# Fitting a nanobody to ADP-ribose pyrophosphatase

The target is ADP-ribose pyrophosphatase from Bacillota, an enzyme that cleaves ADP-ribose. The site spans several strands and their neighboring loops, mixing hydrophobic and acidic side chains.

Target: MDREQLSLCFLKKGNTFLLINRNFPPFMGQWNAVGGHKLSSETIEECAIREIYEETNISVQKVELIATFTWNYDDGLGFIFISDLDEKIQTSEFPKQTKEGILDFKSIEWIEHPKNTGIIDDIKLFLIDIYQKKIKNVHYHLTYDRNRLIKAEIKDGLCIK

Starting nanobody: QVQLAESGGGLVQPGGSLRLSCSASGGIYGFSRMGWYRQAPGKQRELVASIRLFMFVGTNYADSVKGRFTISRDNVEKRVYLEMNNLKPEDTAVYYCNAKRGSTHYWGQGTQVTVSS

This is the structural model for those sequences.
Amino acid sequence: MDREQLSLCFLKKGNTFLLINRNFPPFMGQWNAVGGHKLSSETIEECAIREIYEETNISVQKVELIATFTWNYDDGLGFIFISDLDEKIQTSEFPKQTKEGILDFKSIEWIEHPKNTGIIDDIKLFLIDIYQKKIKNVHYHLTYDRNRLIKAEIKDGLCIK
Amino acid sequence: QVQLAESGGGLVQPGGSLRLSCSASGGIYGFSRMGWYRQAPGKQRELVASIRLFMFVGTNYADSVKGRFTISRDNVEKRVYLEMNNLKPEDTAVYYCNAKRGSTHYWGQGTQVTVSS
């Protein structure tokens, strides 16, 4: 079978990121990135743009690939995108309740706080790396025990195959 | 040791419904994907439905069952279900639960589904 591909999409406005707290597992009740699985008829970039619209009702014209990741549960490949949101998007209109969960903008200060247990471990790791350490063009291998991230290994270079 | 247990098979009339259940020892955490395969006498085992369990939910169905079968997971993360509606004689088979962890597949013992007048 073809290798499954998925997108994680970080929607940035200033020092805040649009995150979603989904009403269903996995990671139900924790803050996560927008994203989903690639369809056979689209590119991974088209997948990212489609998932952003489906989950947030926001249309973006482009996304920037920052990193890739793999994990110990499957041979799938994840793609981490960032998109700067249009200035017309008002953070004061959030939080919003949607069919899939709650959307809200979360500040980098809230995300990186050492006592924050409300954000998924890998989302916290990625955003700290991208925002604070300015990391890009890397590949993560993630090791999970159940839903808890126990190790992340980083190397230079994207993995696109 | 991973052990999968199927239940819910049986004899049903055409047009009827059954719900299969698969429980995993230790729960369904740690699997990237679970699903159902079936094998009729003299035929190859074929995928019926699968559900992705890691990161984002996603389902996949064989063309022959789309619109009639639904795969789901329970809220307590112990079971995966196959709801089978509008059953047809050609759905008669042994149904096997499958779970994937890394490159390793785990299989249940199978449960018989028979659709007959």

All structures and outcomes here are computed and may not reflect real binding. Numbering is sequential along each chain, not an antibody scheme. Each variant mutates the parent, the best binder design so far.

## 1. V57A

The binder's Val57, in CDR2, rests against target Phe24. Would V57A make the complex more or less stable?

Result: Much more stable, by prediction, and it becomes the parent. Ala57 still touches Phe24. Binder Phe54 gains target Phe27 and Asn147, and binder Met55 gains Trp71, although Phe56 loses a backbone hydrogen bond. The smaller side chain may let the loop settle better.

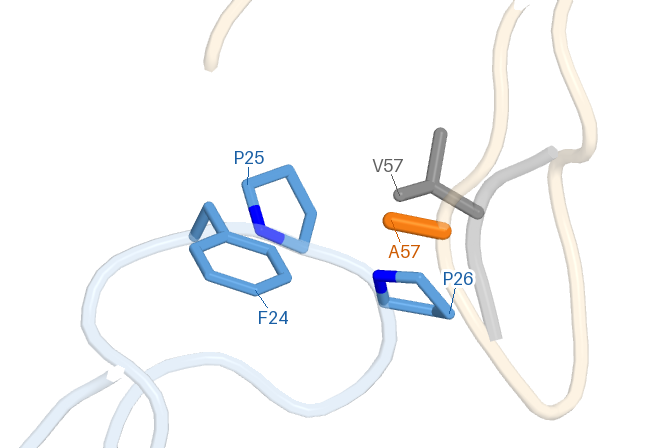
V57A near Phe24, Pro25 and Pro26, with the old side chain gray, the new orange and target residues blue. Dashes in these pictures mark polar contacts in a single prediction; some don't hold up in repeat predictions, and the text doesn't count them.

## 2. R33Y, F54D

In CDR1, Arg33 forms a salt bridge with target Glu4. In CDR2, Phe54 sits among target Phe27, Trp71, Tyr73, Tyr144 and Asn147. Before we order this pair, does it hurt binding?

Result: Yes, predicted binding suffers badly, and no reliable pose emerges. Losing the salt bridge could matter, as could burying a charge among aromatic rings.

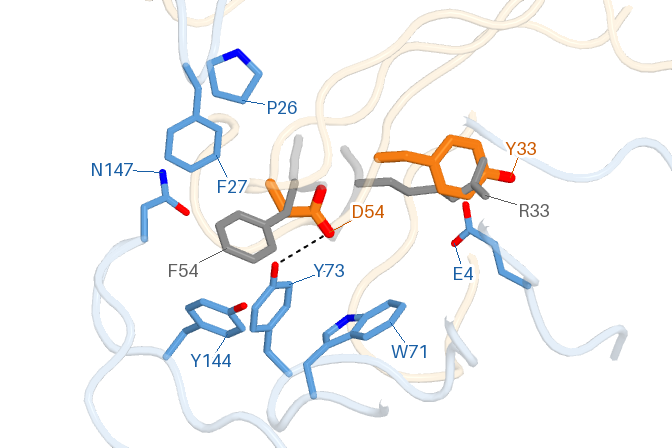
R33Y and F54D with target Glu4, Trp71 and Tyr73.

## 3. Y29R, R52Y

Tyr29 in CDR1 lies against target Arg146 and Asn147. Arg52 in CDR2 pairs with target Glu4 and hydrogen-bonds to His37. Is this variant a poorer binder than its parent?

Result: No, it is predicted to be better, and both mutations stay. Arg29 keeps Arg146. Tyr52 hydrogen-bonds to Glu4 and packs against His37, while binder Phe56 regains its backbone bond to His37. Tyrosine seems an adequate substitute for the charge, though either mutation could drive the gain.

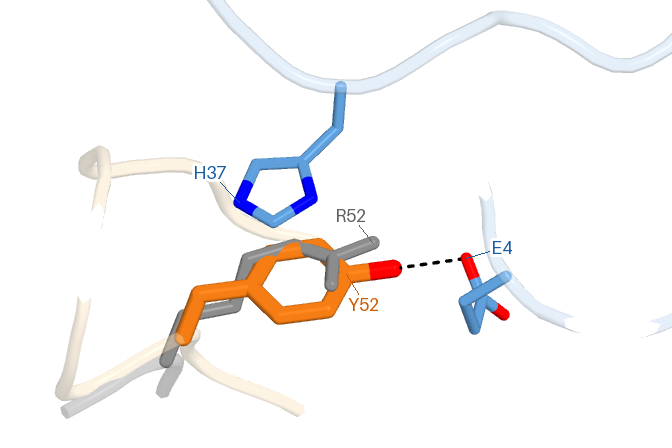
R52Y beside target Glu4 and His37.

## 4. S32Y, Y52N, F54A

Ser32 in CDR1 touches target Asp74 and hydrogen-bonds to Tyr73's backbone. Tyr52 contacts target Glu4 and His37, and Phe54 occupies the aromatic cluster. Are these mutations positive, negative or null for affinity?

Result: Strongly negative, the prediction says, with no convincing placement. Removing the CDR2 rings probably leaves gaps, and Tyr32 may add crowding.

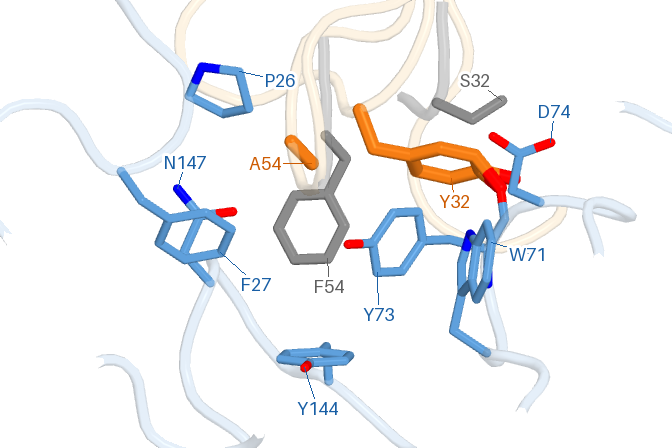
F54A and S32Y with target Trp71, Tyr73 and Asp74.

## 5. F56E

Phe56 in CDR2 fills a pocket lined by target Leu6, Leu8, Arg22, Val34, Gly35 and Gly36. Suppose F56E were introduced: what would happen to binding?

Result: It is expected to weaken drastically, and the pose becomes uncertain. Despite nearby Arg22, this largely nonpolar pocket probably cannot repay the cost of stripping water from a carboxylate.

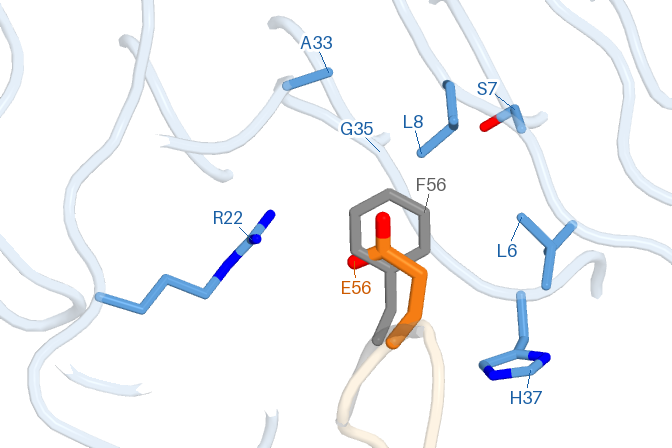
F56E among target Leu6, Leu8 and Arg22.

## 6. K100Q

Lys100 in CDR3 forms salt bridges with target Asp74 and Asp75. With K100Q, would the complex be more or less stable?

Result: Far less stable, as modelled. Gln100 only grazes Asp74, and binder Arg29 and Phe54 also lose contacts. A neutral amide seems a poor replacement for a positive charge beside this acidic loop.

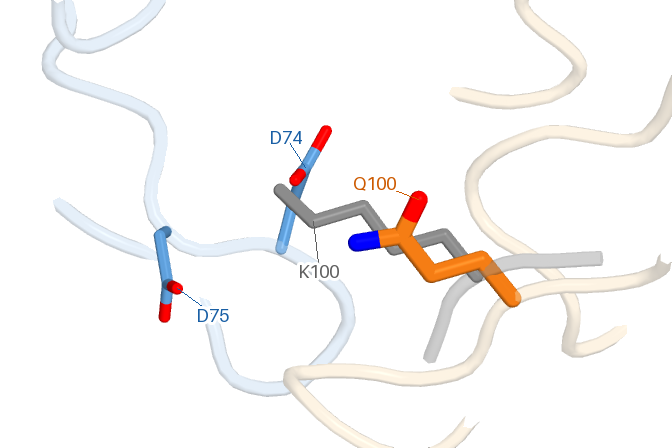
K100Q facing target Asp74 and Asp75.

## 7. M55G

Met55 in CDR2 nestles against target Leu6, Phe69, Trp71 and Tyr144. Before it goes on the order sheet, does M55G hurt binding?

Result: Yes, computed binding drops sharply. Gly55 merely brushes target Pro26, Phe27 and Asn32. It likely leaves the hydrophobic pocket empty and the loop floppier.

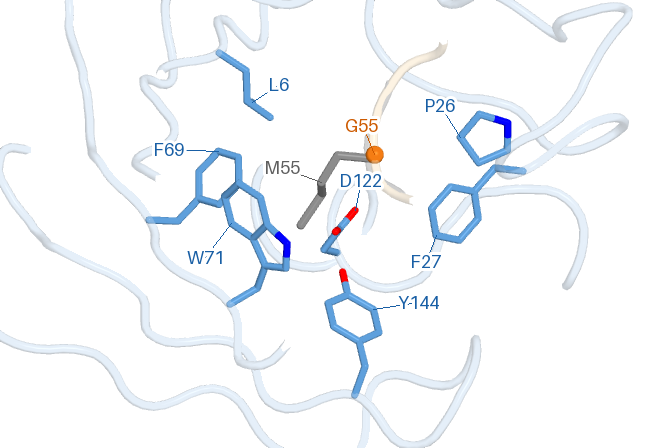
M55G with target Leu6, Phe69, Trp71 and Tyr144.

## 8. S32H, M55Q, G102P

Ser32 and CDR3's Gly102 both hydrogen-bond to target Tyr73's backbone, while Met55 fills its hydrophobic pocket. Does this trio make a poorer binder?

Result: Yes, a far poorer one in prediction, without a trustworthy pose. Proline has no backbone NH to donate, glutamine is polar for that pocket, and histidine adds bulk. Any could be responsible.

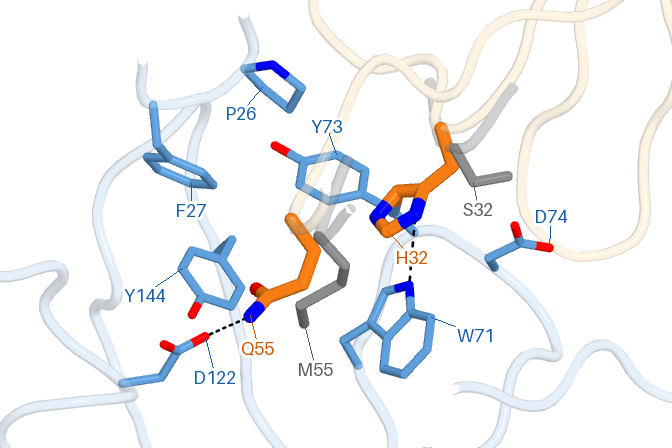
M55Q and S32H near target Trp71, Tyr73 and Asp74.

## 9. S32F, F54I, A57Y

Ser32 meets target Tyr73 and Asp74, Phe54 the aromatic cluster, and Ala57 target Phe24. How would you rate these mutations: positive, negative or null?

Result: Heavily negative for predicted affinity. Phe32 reaches target Glu4, His37, Trp71 and Asp74, and Tyr57 keeps Phe24, but Ile54 retains only Tyr73. The new packing may not offset the lost aromatic fit.

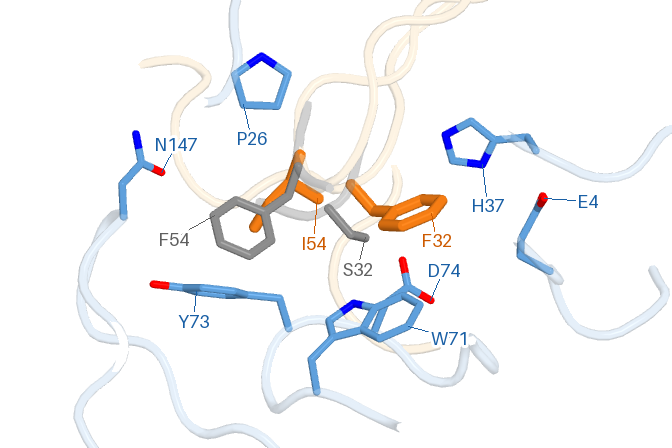
F54I and S32F with target His37, Trp71 and Tyr73.

## 10. M55W

Met55 contacts target Leu6, Phe69, Trp71 and Tyr144. Suppose it became tryptophan: how would binding respond?

Result: It is predicted to weaken. Trp55 keeps those partners and adds target Asp122 and Leu142, but binder Phe56 loses Leu6. The rigid ring may nudge its neighbor aside, so extra contacts need not mean a better fit.

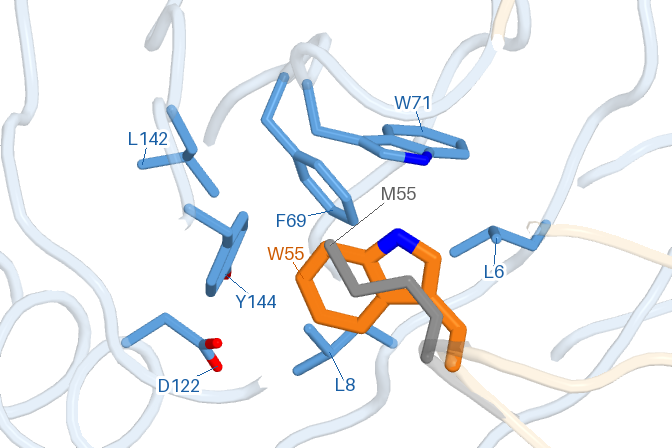
M55W among target Phe69, Trp71, Asp122 and Leu142.

## 11. G30M, M55W, K100W

Gly30 in CDR1 skims target Tyr73, Met55 sits in its pocket, and Lys100 pairs with target Asp74 and Asp75. Would these mutations leave the complex more or less stable?

Result: Less stable, by computation. Met30 adds little, Trp55 packs as before, and Trp100 loses the salt bridges. The penalty is milder than for K100Q alone, which the contacts do not clearly explain.

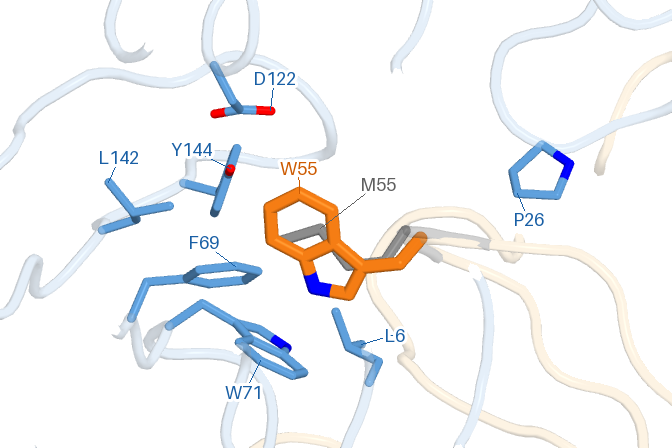
M55W with target Leu6, Trp71 and Tyr144.

## 12. I28L, S32A, G102M

Ile28 in CDR1 has no lasting target contact. Ser32 and Gly102 hydrogen-bond to target Tyr73's backbone. Before ordering, should we expect these mutations to hurt?

Result: No, predicted binding improves, and this becomes the parent. Leu28 stays uninvolved, and Ala32 gives up the hydrogen bond but touches target Asp74. Met102 keeps its backbone bond and lies along target Asn72 through Asp75. That packing plausibly helps, though it is not tested alone.

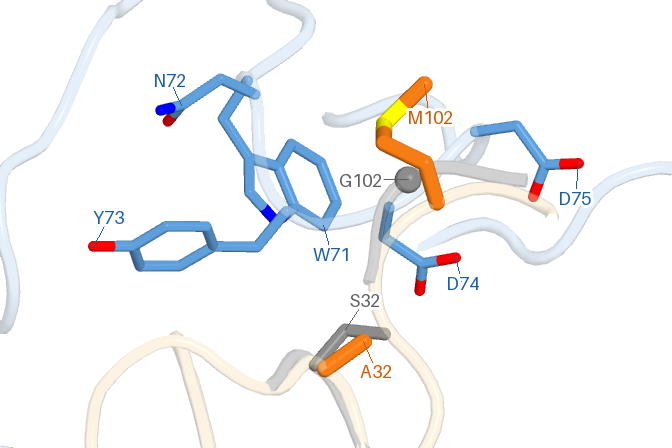
G102M and S32A along target Asn72, Tyr73, Asp74 and Asp75.

## 13. F31G, M102H

Phe31 in CDR1 hardly touches target Tyr73, while Met102 lines the loop carrying it. Is this variant a poorer binder?

Result: Yes, much poorer, as modelled. His102 keeps only Asp74 and loses the backbone bond, while binder Tyr52 shifts toward target Trp71 and Asp74. Histidine may fit badly, or Gly31 may loosen CDR1.

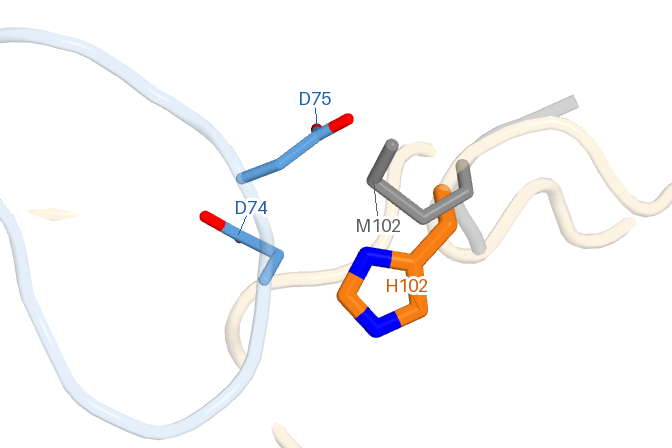
M102H by target Asp74 and Asp75, with the old binder overlaid on the new pose.

## 14. G30E, F31Y, F56L

Gly30 and Phe31 sit at the fringe near target Tyr73, and Phe56 fills the pocket by target Leu6 and Leu8. Positive, negative or null for affinity?

Result: Negative, in the prediction. Glu30 and Tyr31 make no persistent contact. Leu56 holds target Leu8, Gly35, Gly36 and the His37 backbone bond, but loses Leu6, Arg22 and Val34. It probably underfills the pocket.

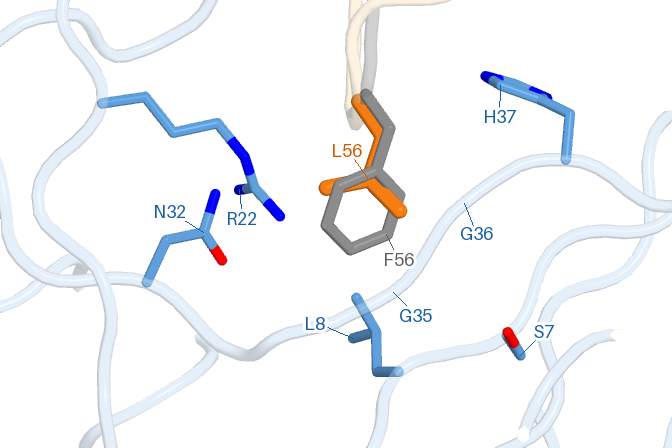
F56L among target Leu8, Arg22, Gly35 and His37.

## 15. R33S, R101M

Arg33 pairs with target Glu4, and Arg101 in CDR3 only brushes target Tyr73. Suppose both were replaced: what would binding do?

Result: It is expected to fall steeply, with no dependable pose. The lost Glu4 salt bridge is the likelier cause, though both mutations remove positive charge near an acidic surface.

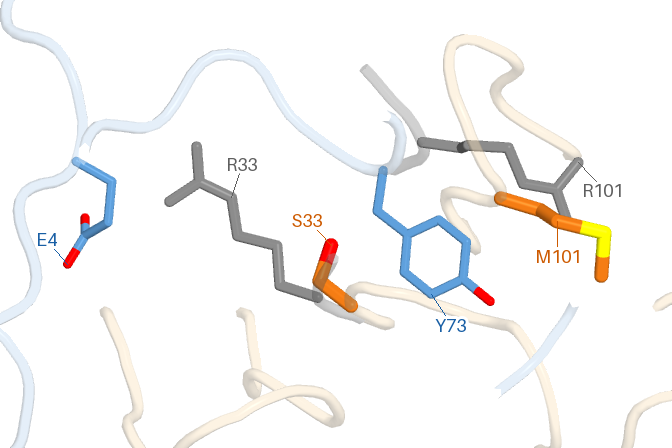
R33S and R101M with target Glu4 and Tyr73.

## 16. Y52R, M55G

Tyr52 contacts target Glu4 and His37, and Met55 packs by target Phe69 and Trp71. Would this pair make the complex more or less stable?

Result: Far less stable, by prediction, and the binder's position is unresolved. Arg52 was compatible with earlier parents, while M55G was damaging alone, so the emptied pocket probably dominates.

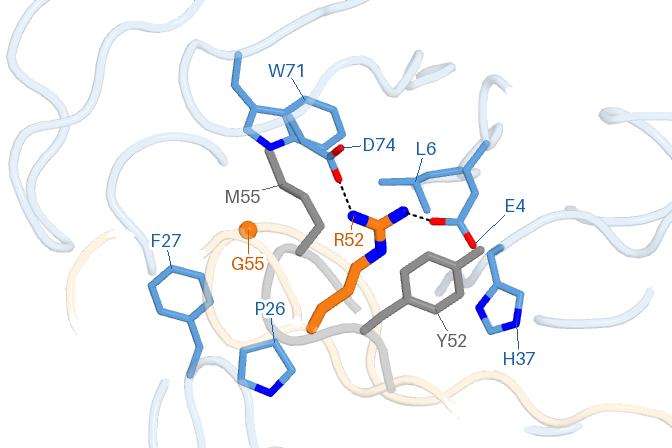
Y52R and M55G with target Glu4, His37 and Trp71.

## 17. F56H, M102Q

Phe56 sits against target Leu6 and Leu8, and Met102 along target Asn72 through Asp75. Before this pair is ordered, does it hurt binding?

Result: Yes, predicted binding suffers severely, and no clear pose forms. Both mutations roughly preserve shape while adding polarity, suggesting that at least one position needs a nonpolar surface.

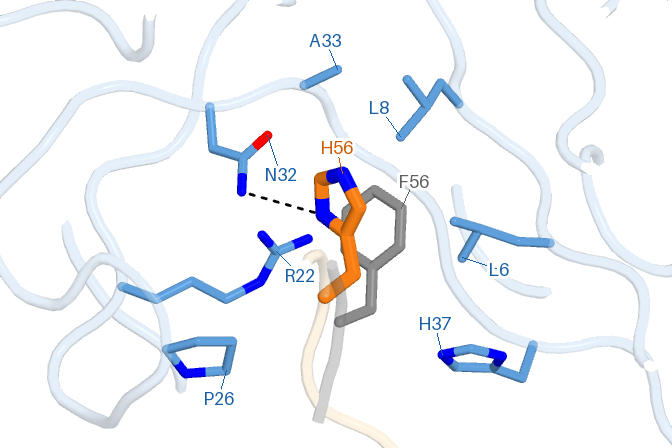
F56H among target Leu6, Leu8, Arg22 and His37.

## What this target wants

The best design is variant 12, carrying I28L, Y29R, S32A, R52Y, V57A and G102M. It has a confidently modelled interface and is predicted to bind far better than the start.

Final nanobody: QVQLAESGGGLVQPGGSLRLSCSASGGLRGFARMGWYRQAPGKQRELVASIYLFMFAGTNYADSVKGRFTISRDNVEKRVYLEMNNLKPEDTAVYYCNAKRMSTHYWGQGTQVTVSS

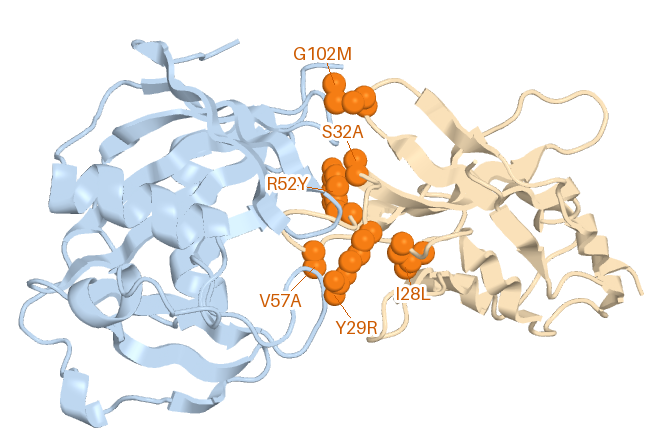
The final complex, target pale blue and binder pale orange, with side chains changed from the start as orange spheres.

The predictions favor a hydrophobic CDR2 at the center: Phe54 in the target's aromatic cluster, flexible Met55 against Phe69 and Trp71, and Phe56 beside Leu6 and Leu8. A small Ala57 next to them gives the clearest single gain.

Around this core, they favor binder Lys100 facing target Asp74 and Asp75, and binder Arg33 and Tyr52 facing target Glu4. Small residues at binder position 32 and Met102 bonded to target Tyr73's backbone also appear suitable. Apart from Lys100, these preferences rest on combined mutations.

The predictions argue against charged or polar residues at binder positions 54 to 56, against glycine or tryptophan at 55, and against removing the positive charges that meet the target's acidic residues.